# Nanobody mutations against a PIN domain-containing protein

The starting design was a nanobody (VHH) modelled with all three CDR loops against a PIN domain-containing protein from the Microgenomates group. Every structure and outcome here came from computational prediction, and none was confirmed by experiment.

Target sequence: MKYLLDTHVFIWWLEADQRLSQNLKRIIDNPNNIKFVSVATFWEIIIKVHTKKLFLKTPVKNILKNFEFETLEINLKHVLGLEKLPDYHKDPFDRMLIAQAKVEDCTLITNDPKIQKYKVKIVG

Starting nanobody sequence: QVQLVESGGGLVQPGRSLRLSCAASGYDIGAFVNAWYRQAPGKQRELVASIGVFGSTNYADSVKGRFTISRDNGKNTVYLQMNSLKPEDTAVYYCNVNKGKYWGQGTQVTVSS

Backbone model:
Amino acid sequence: MKYLLDTHVFIWWLEADQRLSQNLKRIIDNPNNIKFVSVATFWEIIIKVHTKKLFLKTPVKNILKNFEFETLEINLKHVLGLEKLPDYHKDPFDRMLIAQAKVEDCTLITNDPKIQKYKVKIVG
Amino acid sequence: QVQLVESGGGLVQPGRSLRLSCAASGYDIGAFVNAWYRQAPGKQRELVASIGVFGSTNYADSVKGRFTISRDNGKNTVYLQMNSLKPEDTAVYYCNVNKGKYWGQGTQVTVSS
Repeated sequence: MKYLLDTHVFIWWLEADQRLSQNLKRIIDNPNNIKFVSVATFWEIIIKVHTKKLFLKTPVKNILKNFEFETLEINLKHVLGLEKLPDYHKDPFDRMLIAQAKVEDCTLITNDPKIQKYKVKIVG
Repeated sequence: QVQLVESGGGLVQPGRSLRLSCAASGYDIGAFVNAWYRQAPGKQRELVASIGVFGSTNYADSVKGRFTISRDNGKNTVYLQMNSLKPEDTAVYYCNVNKGKYWGQGTQVTVSS
């Protein structure tokens, strides 16, 4: 199964946050699943660190070096996928994740109820 | 090679304090969740405290307000400050990195009453 993590889920995983359910932990920690984290998520994290909404005392690249996820780059097909995406969700980072999940046929791991309005595979 | 070495355990009287240290080598502790677990004789290993990549902490209910997890990235070391120790805190304490992927050897804490 191919999965794409939304930004909150990835942050919760990095924090061992109890808001991340045991079922989702089991899916993410299963080595037989293909798990992606988008460049959009890293972009959002860097913004949050720069604006002091997150605190990180190690270079972001060190998270990537010990990274058990595959990185999903953004390409033109993903960007064009935004053109017809309904306006249920306004956050540009979440909209990119939804577009990428549709284009790449990934199941999006998220607990955001606004995302459930889209025609995309969801767990969470 | 990843290595975790715990220290600071011992025998103490109830109400006293101990500080456990977990010195890490071979990786950057700041890039992972760090945790302390404990295991009492005949019991399953349980989570005591964790600290995430961005610094958020979590504690077992039985230790909230008494124990504090902290991290010194410059020394690549994780700490557990244990105050107001009780006999039920008696256990082997294990340092853990990356959600069970790497474990230390354990350090014994005994609180005698």

Residues are numbered sequentially along each chain, without an antibody numbering scheme.

In CDR2, the binder's Phe54 lay among the target's Ile11, Leu14, Glu15, Ile45, Leu54 and Leu56, while Val53 formed a backbone-to-backbone hydrogen bond with target Leu14. In CDR1, Asp28 hydrogen-bonded to the target's Thr58 and Asn62, and Val33 rested against its Leu14 and Ala16. From CDR3, Asn98 and Lys99 reached target Glu68 and Trp13, respectively.

Each variant was made from the parent, the best design at that point, and compared with it. Mutations always refer to the binder.

## F32L/K99H

F32L/K99H came out ahead in the prediction and became the parent. In CDR1, Leu32 lay against target Asn66 as phenylalanine had. In CDR3, His99 kept lysine's contact with target Trp13, including the backbone hydrogen bond, and also met Ala16. The binder's Asp28 settled against target Asn62 too. A compact ring may suit the Trp13–Ala16 surface, though either mutation could have supplied the gain.

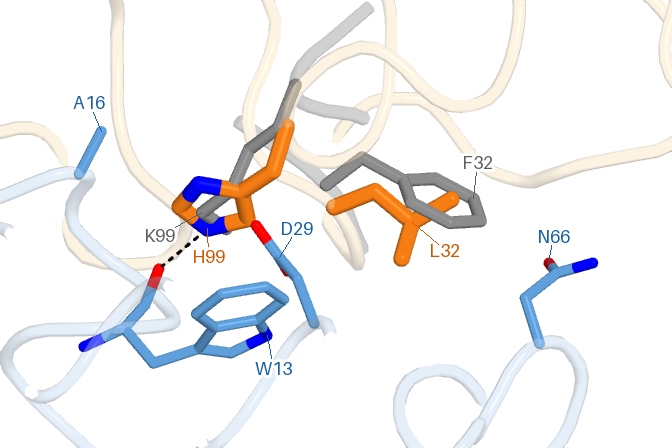
K99H and F32L near target Trp13, Ala16 and Asn66, with old side chains gray, new ones orange and target residues blue. These views use one predicted model apiece and draw its polar contacts as dashes; the text follows the consensus of the predictions, so the two can differ.

## D28S/G52S

With D28S/G52S, predicted binding was far weaker, and the binder could not be placed with confidence. The parent's Asp28 had hydrogen-bonded to target Thr58 and Asn62, which a shorter serine might not reach. Gly52 in CDR2 had only grazed target Leu14 and Glu15, but a side chain there could have disturbed the loop.

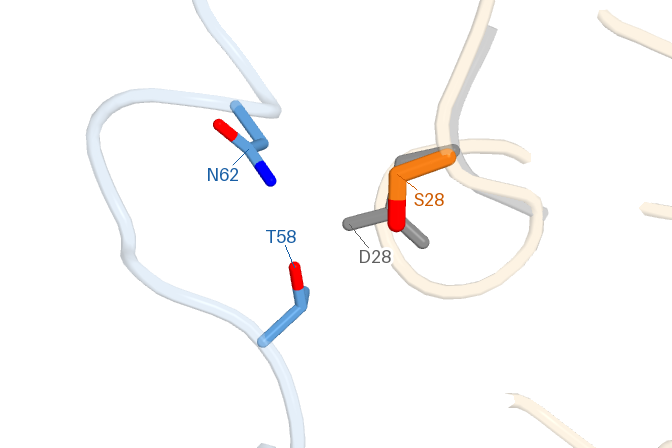
D28S laid onto the parent's pose, beside target Thr58 and Asn62.

## Y27S/S56G/N58R

Y27S/S56G/N58R gave stronger predicted binding and was carried forward as the parent. Ser27 hydrogen-bonded to target Asn66, which tyrosine had only brushed. Gly56 gave up serine's side-chain hydrogen bond to target Glu15 but kept the backbone one.

The largest change in contacts was at CDR2 position 58, where asparagine had hardly engaged. Arg58 stretched along target Glu15, Ala16 and Asp17, hydrogen-bonding to the Glu15 backbone and forming a salt bridge with Asp17. A long, positive side chain plausibly suited this acidic stretch, although its contribution was not isolated.

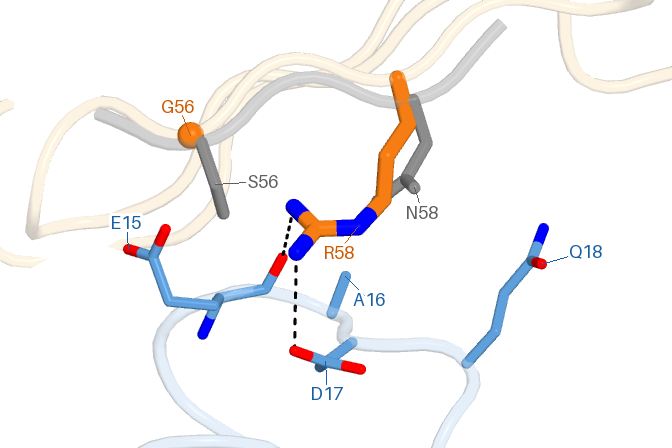
N58R and S56G beside target Glu15, Ala16, Asp17 and Gln18.

## V53I/K101T

V53I/K101T fell far behind in the prediction. Ile53 stayed against target Leu14 and Ile63 and added Leu56, but lost the backbone-to-backbone hydrogen bond with Leu14. The extra bulk may have pushed the main chains apart. In CDR3, Thr101 had no consistent target contact, where lysine had skimmed Glu68.

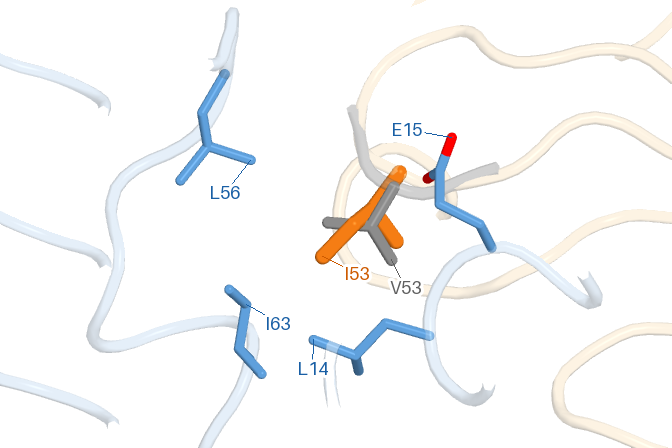
V53I among target Leu14, Glu15, Leu56 and Ile63.

## F54W/R58K

Predicted binding dropped sharply with F54W/R58K. Trp54 gained a hydrogen bond to the backbone of target Ile11 and contact with Ile63, but no longer met Ile45, suggesting that the larger ring sat differently in the hydrophobic pocket. Lys58 bonded only to the backbone of target Ala16. Despite keeping the positive charge, it did not reproduce arginine's salt bridge with Asp17.

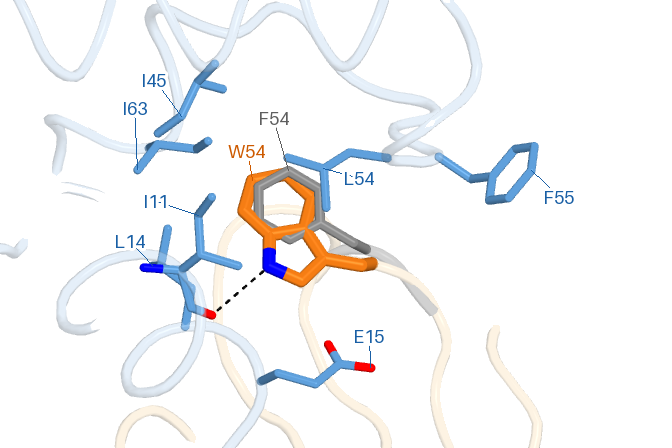
F54W among target Ile11, Leu14, Ile45, Leu54 and Ile63.

## A31L/L32T/R58K

A31L/L32T/R58K also came out far behind in the prediction. Leu31 kept target Asn62 but traded Ile63 for Lys65, Thr32 left Asn66, and Lys58 merely skirted the loop that arginine had held. The binder's Ser27 and Asp28 lost their hydrogen bonds as well, so the new side chains may have shifted CDR1 as a whole.

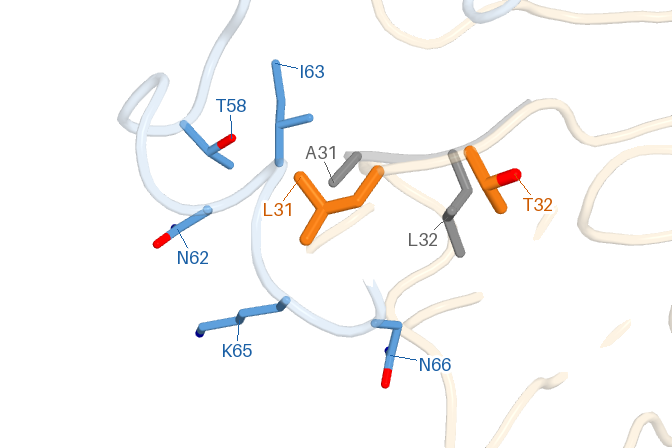
A31L and L32T near target Asn62, Ile63, Lys65 and Asn66.

## G52R/G56R

G52R/G56R made predicted binding much weaker and left no reliable placement. Both CDR2 glycines had lain by target Glu15, with Gly56 bonded to it through the backbone. Arginine complements glutamate in charge, but these positions probably lacked room for such long side chains.

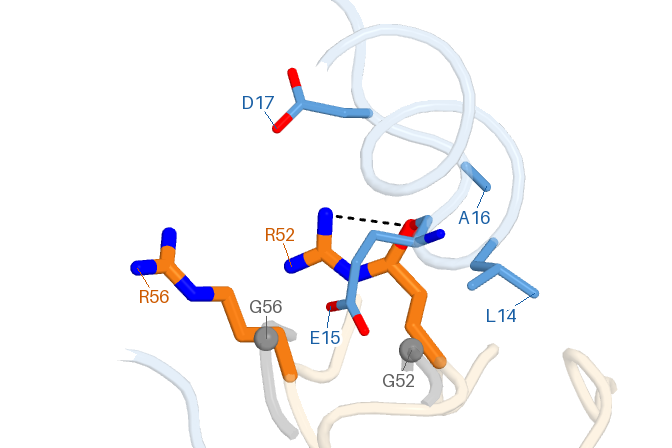
G52R and G56R with target Leu14, Glu15, Ala16 and Asp17.

## G56S/H99K

G56S/H99K, which restored two starting residues, landed far behind the parent in the prediction. Ser56 hydrogen-bonded to target Glu15 through its side chain, without glycine's backbone bond, while Lys99 made the same contacts as histidine. Elsewhere, the binder's Asn73 met target Lys57, but Val33 lost target Leu14 and Asn98 lost its bond to target Glu68. These scattered changes suggested a shifted fit without clearly explaining so large a loss.

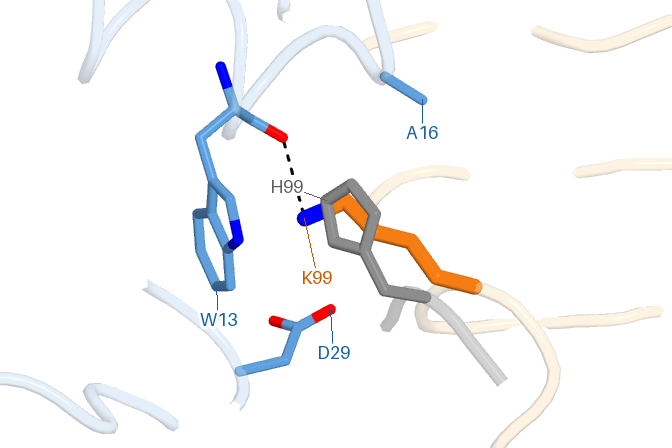
H99K beside target Trp13, Ala16 and Asp29.

## S27N/V53L

For S27N/V53L, predicted binding was much weaker. Asn27 preserved the hydrogen bond to target Asn66. Leu53, like isoleucine before it, kept its hydrophobic neighbours but lost the backbone pairing with target Leu14. The binder's Val33 also came away from target Leu14 and Ala16, and Asp28 sat less closely against Asn62. This supported the inference that valine's size lets the chains approach closely.

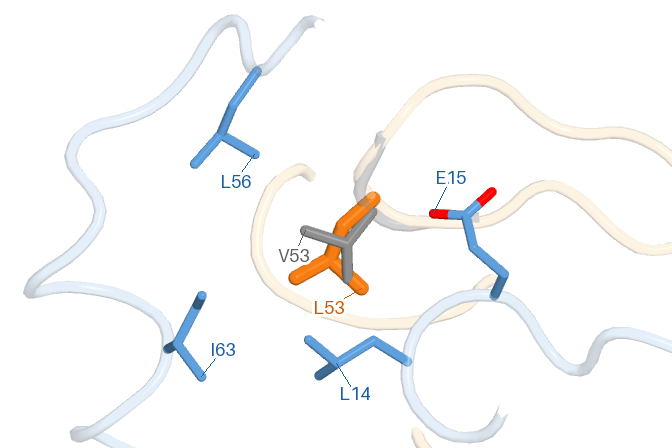
V53L among target Leu14, Glu15, Leu56 and Ile63.

## G30S/F54L

G30S/F54L trailed by a wide margin in the prediction. Leu54 still met the target's Glu15, Leu54 and Leu56 but lost Ile11, Leu14 and Ile45, apparently leaving the pocket underfilled. In CDR1, Ser30 was as peripheral as glycine had been. The binder's Asp28 gained a salt bridge with target Lys65 but lost its bond to Thr58, and both it and Ala31 loosened against Asn62.

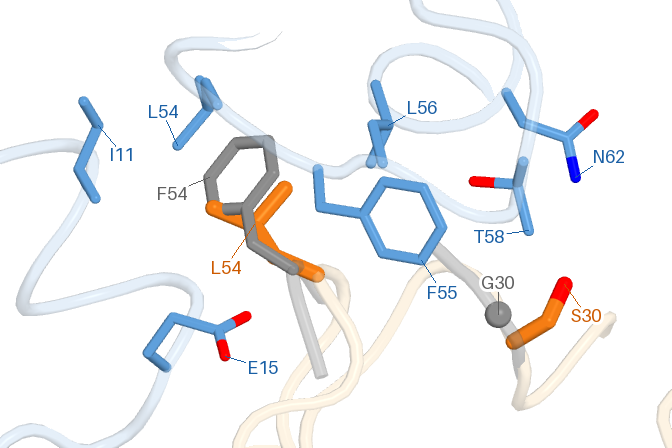
F54L and G30S with target Ile11, Glu15, Leu54, Leu56, Thr58 and Asn62.

## L32F/R58K/H99R

L32F/R58K/H99R came out behind in the prediction, by a clear but more moderate margin. Phe32 kept contact with target Asn66. Lys58 reached the target's Ala16 backbone and Gln18, again without the Asp17 salt bridge. Arg99 stayed against target Trp13 but lost the backbone hydrogen bond and the Ala16 contact, and the binder's Val33 left target Leu14. The missing polar contacts were a plausible cause.

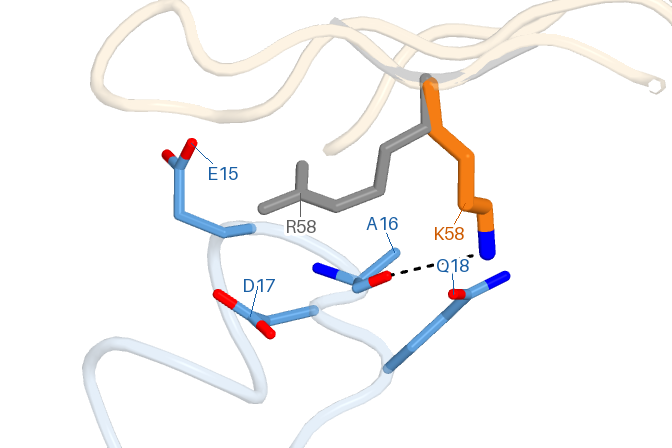
R58K beside target Glu15, Ala16, Asp17 and Gln18.

## S50Y/F54V

S50Y/F54V yielded far weaker predicted binding and no dependable model of the complex. Valine was probably too small to replace the Phe54 ring in the pocket. Tyrosine also added considerable bulk at CDR2 position 50, where serine had only just reached target Ala16.

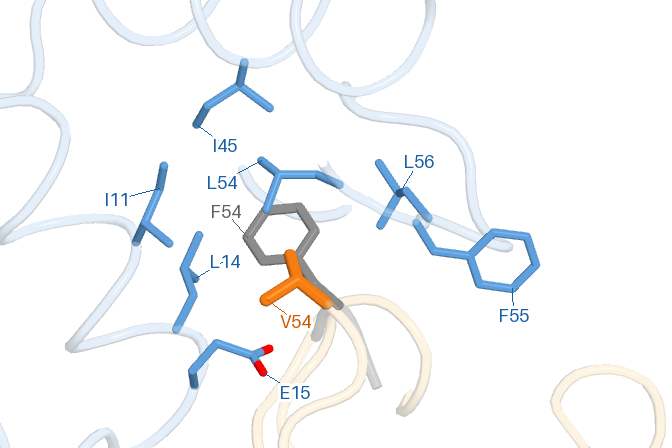
F54V laid onto the parent's pose, among target Ile11, Leu14, Ile45, Leu54 and Leu56.

## F54Y/G55D

The prediction put F54Y/G55D far behind. Tyr54 retained most of phenylalanine's contacts but, like tryptophan and leucine, lost target Ile45, perhaps because its hydroxyl suited the nonpolar pocket poorly. Asp55 formed a salt bridge with target Lys57, though replacing glycine may have strained the CDR2 turn. The binder's Asp28 also eased away from target Asn62.

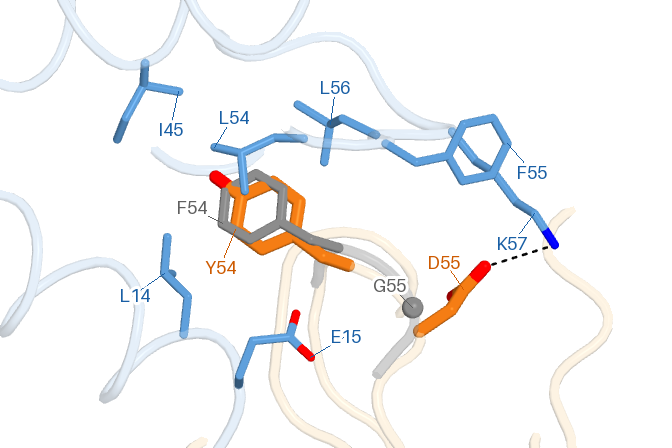
F54Y and G55D with target Leu14, Ile45, Leu54, Leu56 and Lys57.

## A31V/S50L/G52H

Predicted binding was much weaker for A31V/S50L/G52H, whose position on the target was uncertain. Each mutation enlarged a small residue: Ala31 had lain against target Asn62 and Ile63, Ser50 near Ala16, and Gly52 near Leu14 and Glu15. Crowding was a reasonable explanation, but could not be assigned to one position.

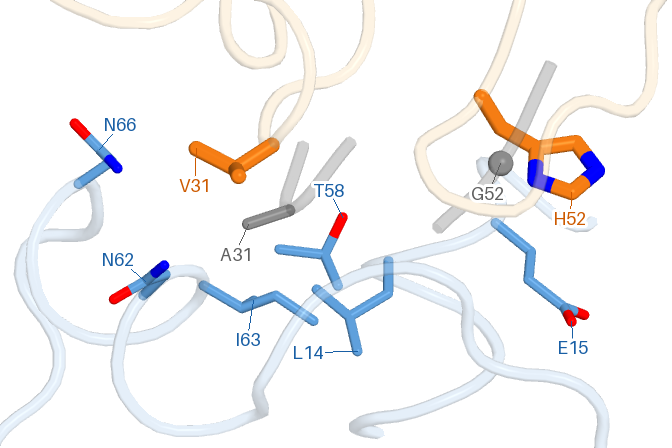
A31V and G52H near target Leu14, Glu15, Asn62 and Ile63.

## A31E/L32R/V33A

A31E/L32R/V33A came out well behind in the prediction, a large loss. Glu31 gained a hydrogen bond to target Asn62 and a salt bridge with Lys65, and Arg32 bonded to the target backbone at Ile63 and Lys65. However, Ala33 scarcely reached valine's partners, target Leu14 and Ala16. The binder's Ser27 and Asp28 lost their hydrogen bonds, and Arg58 came near the like charge of target Arg19. The new polar contacts seemed to come at the expense of the existing fit.

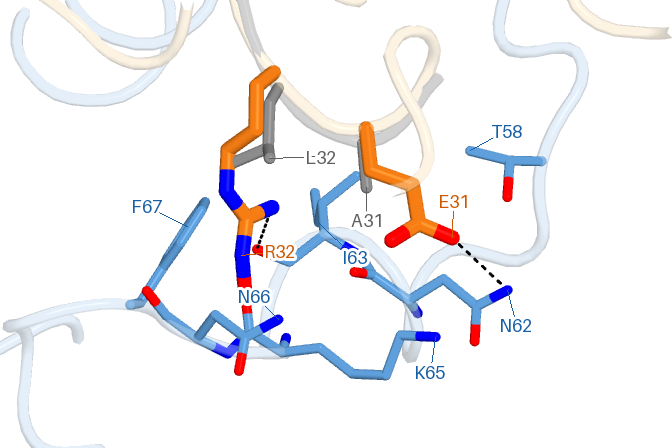
A31E and L32R near target Asn62, Ile63, Lys65, Asn66 and Phe67.

## L32F/R58K/H99N

With L32F/R58K/H99N, predicted binding fell steeply. Only faint contacts remained between Phe32 and target Asn66, Lys58 and target Ala16 and Gln18, and Asn99 and target Trp13 and Ala16. The binder's Ser27 also lost its bond to Asn66. This variant differed from L32F/R58K/H99R only at position 99, so asparagine appeared the poorer choice in that background, perhaps because it covered less of Trp13.

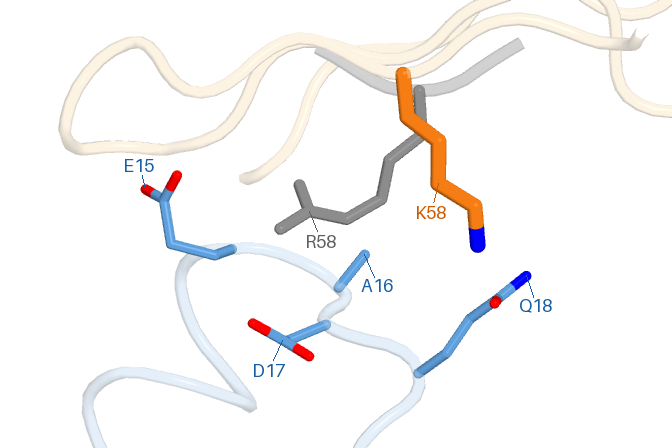
R58K with target Glu15, Ala16, Asp17 and Gln18.

## G52D/G55N/G56V

G52D/G55N/G56V ended far behind in the prediction, with no trustworthy placement. It replaced three CDR2 glycines next to target Glu15. Asp52 may have repelled that glutamate, but serine, arginine and histidine at position 52 had also accompanied uncertain placements. Limited space or a need for glycine's backbone freedom would fit all four, though none was tested alone.

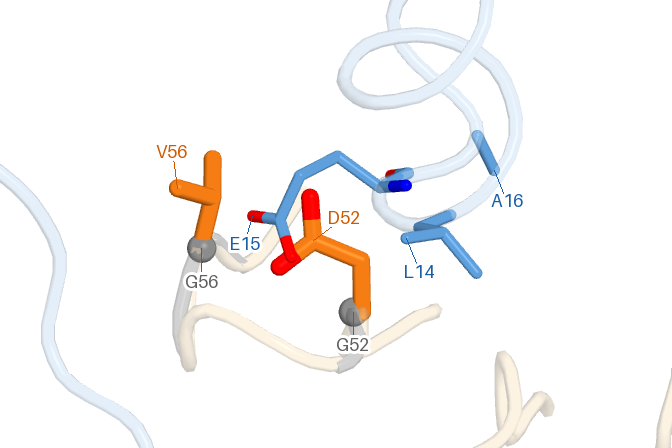
G52D and G56V laid onto the parent's pose, beside target Leu14, Glu15 and Ala16.

## The best design

The best design combined F32L/K99H with Y27S/S56G/N58R. It came out far ahead of the starting design in the prediction, and its interface was modelled with confidence.

Final nanobody sequence: QVQLVESGGGLVQPGRSLRLSCAASGSDIGALVNAWYRQAPGKQRELVASIGVFGGTRYADSVKGRFTISRDNGKNTVYLQMNSLKPEDTAVYYCNVNHGKYWGQGTQVTVSS

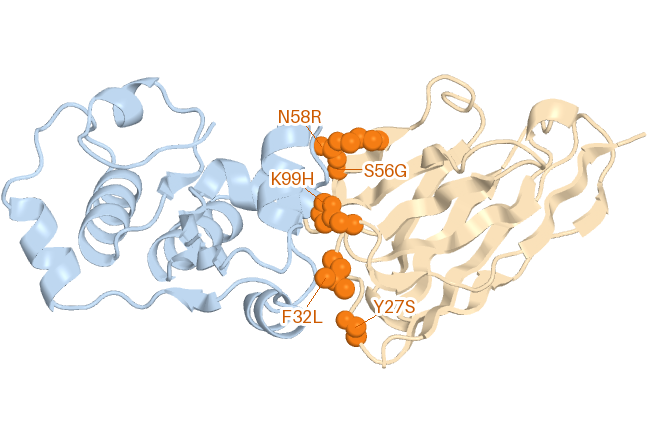
The final complex, with the target pale blue, the binder pale orange and side chains that differ from the start shown as orange spheres.

## What the target wants from a binder

Because mutations were tested in groups, preferences at single positions remain inferences. The predictions favored a close-fitting CDR2, with Phe54 in the pocket formed by the target's Ile11, Leu14, Ile45, Leu54 and Leu56. They also favored Val53, which allowed backbone pairing with target Leu14, glycines at 52, 55 and 56 beside target Glu15, and Arg58 reaching target Asp17.

In CDR1, they favored short polar side chains, Ser27 and Asp28, bonding to the target's Asn66, Thr58 and Asn62, with nonpolar Ala31, Leu32 and Val33 resting on the surface. In CDR3, the preferred arrangement had Asn98 bonded to target Glu68 and His99 against target Trp13 and Ala16.

The predictions argued against added bulk at binder positions 31, 50, 52 and 53, any tested replacement of Phe54, and lysine in place of Arg58. Variants that gained a salt bridge with target Lys57 or Lys65 while giving up existing contacts all had much weaker predicted binding.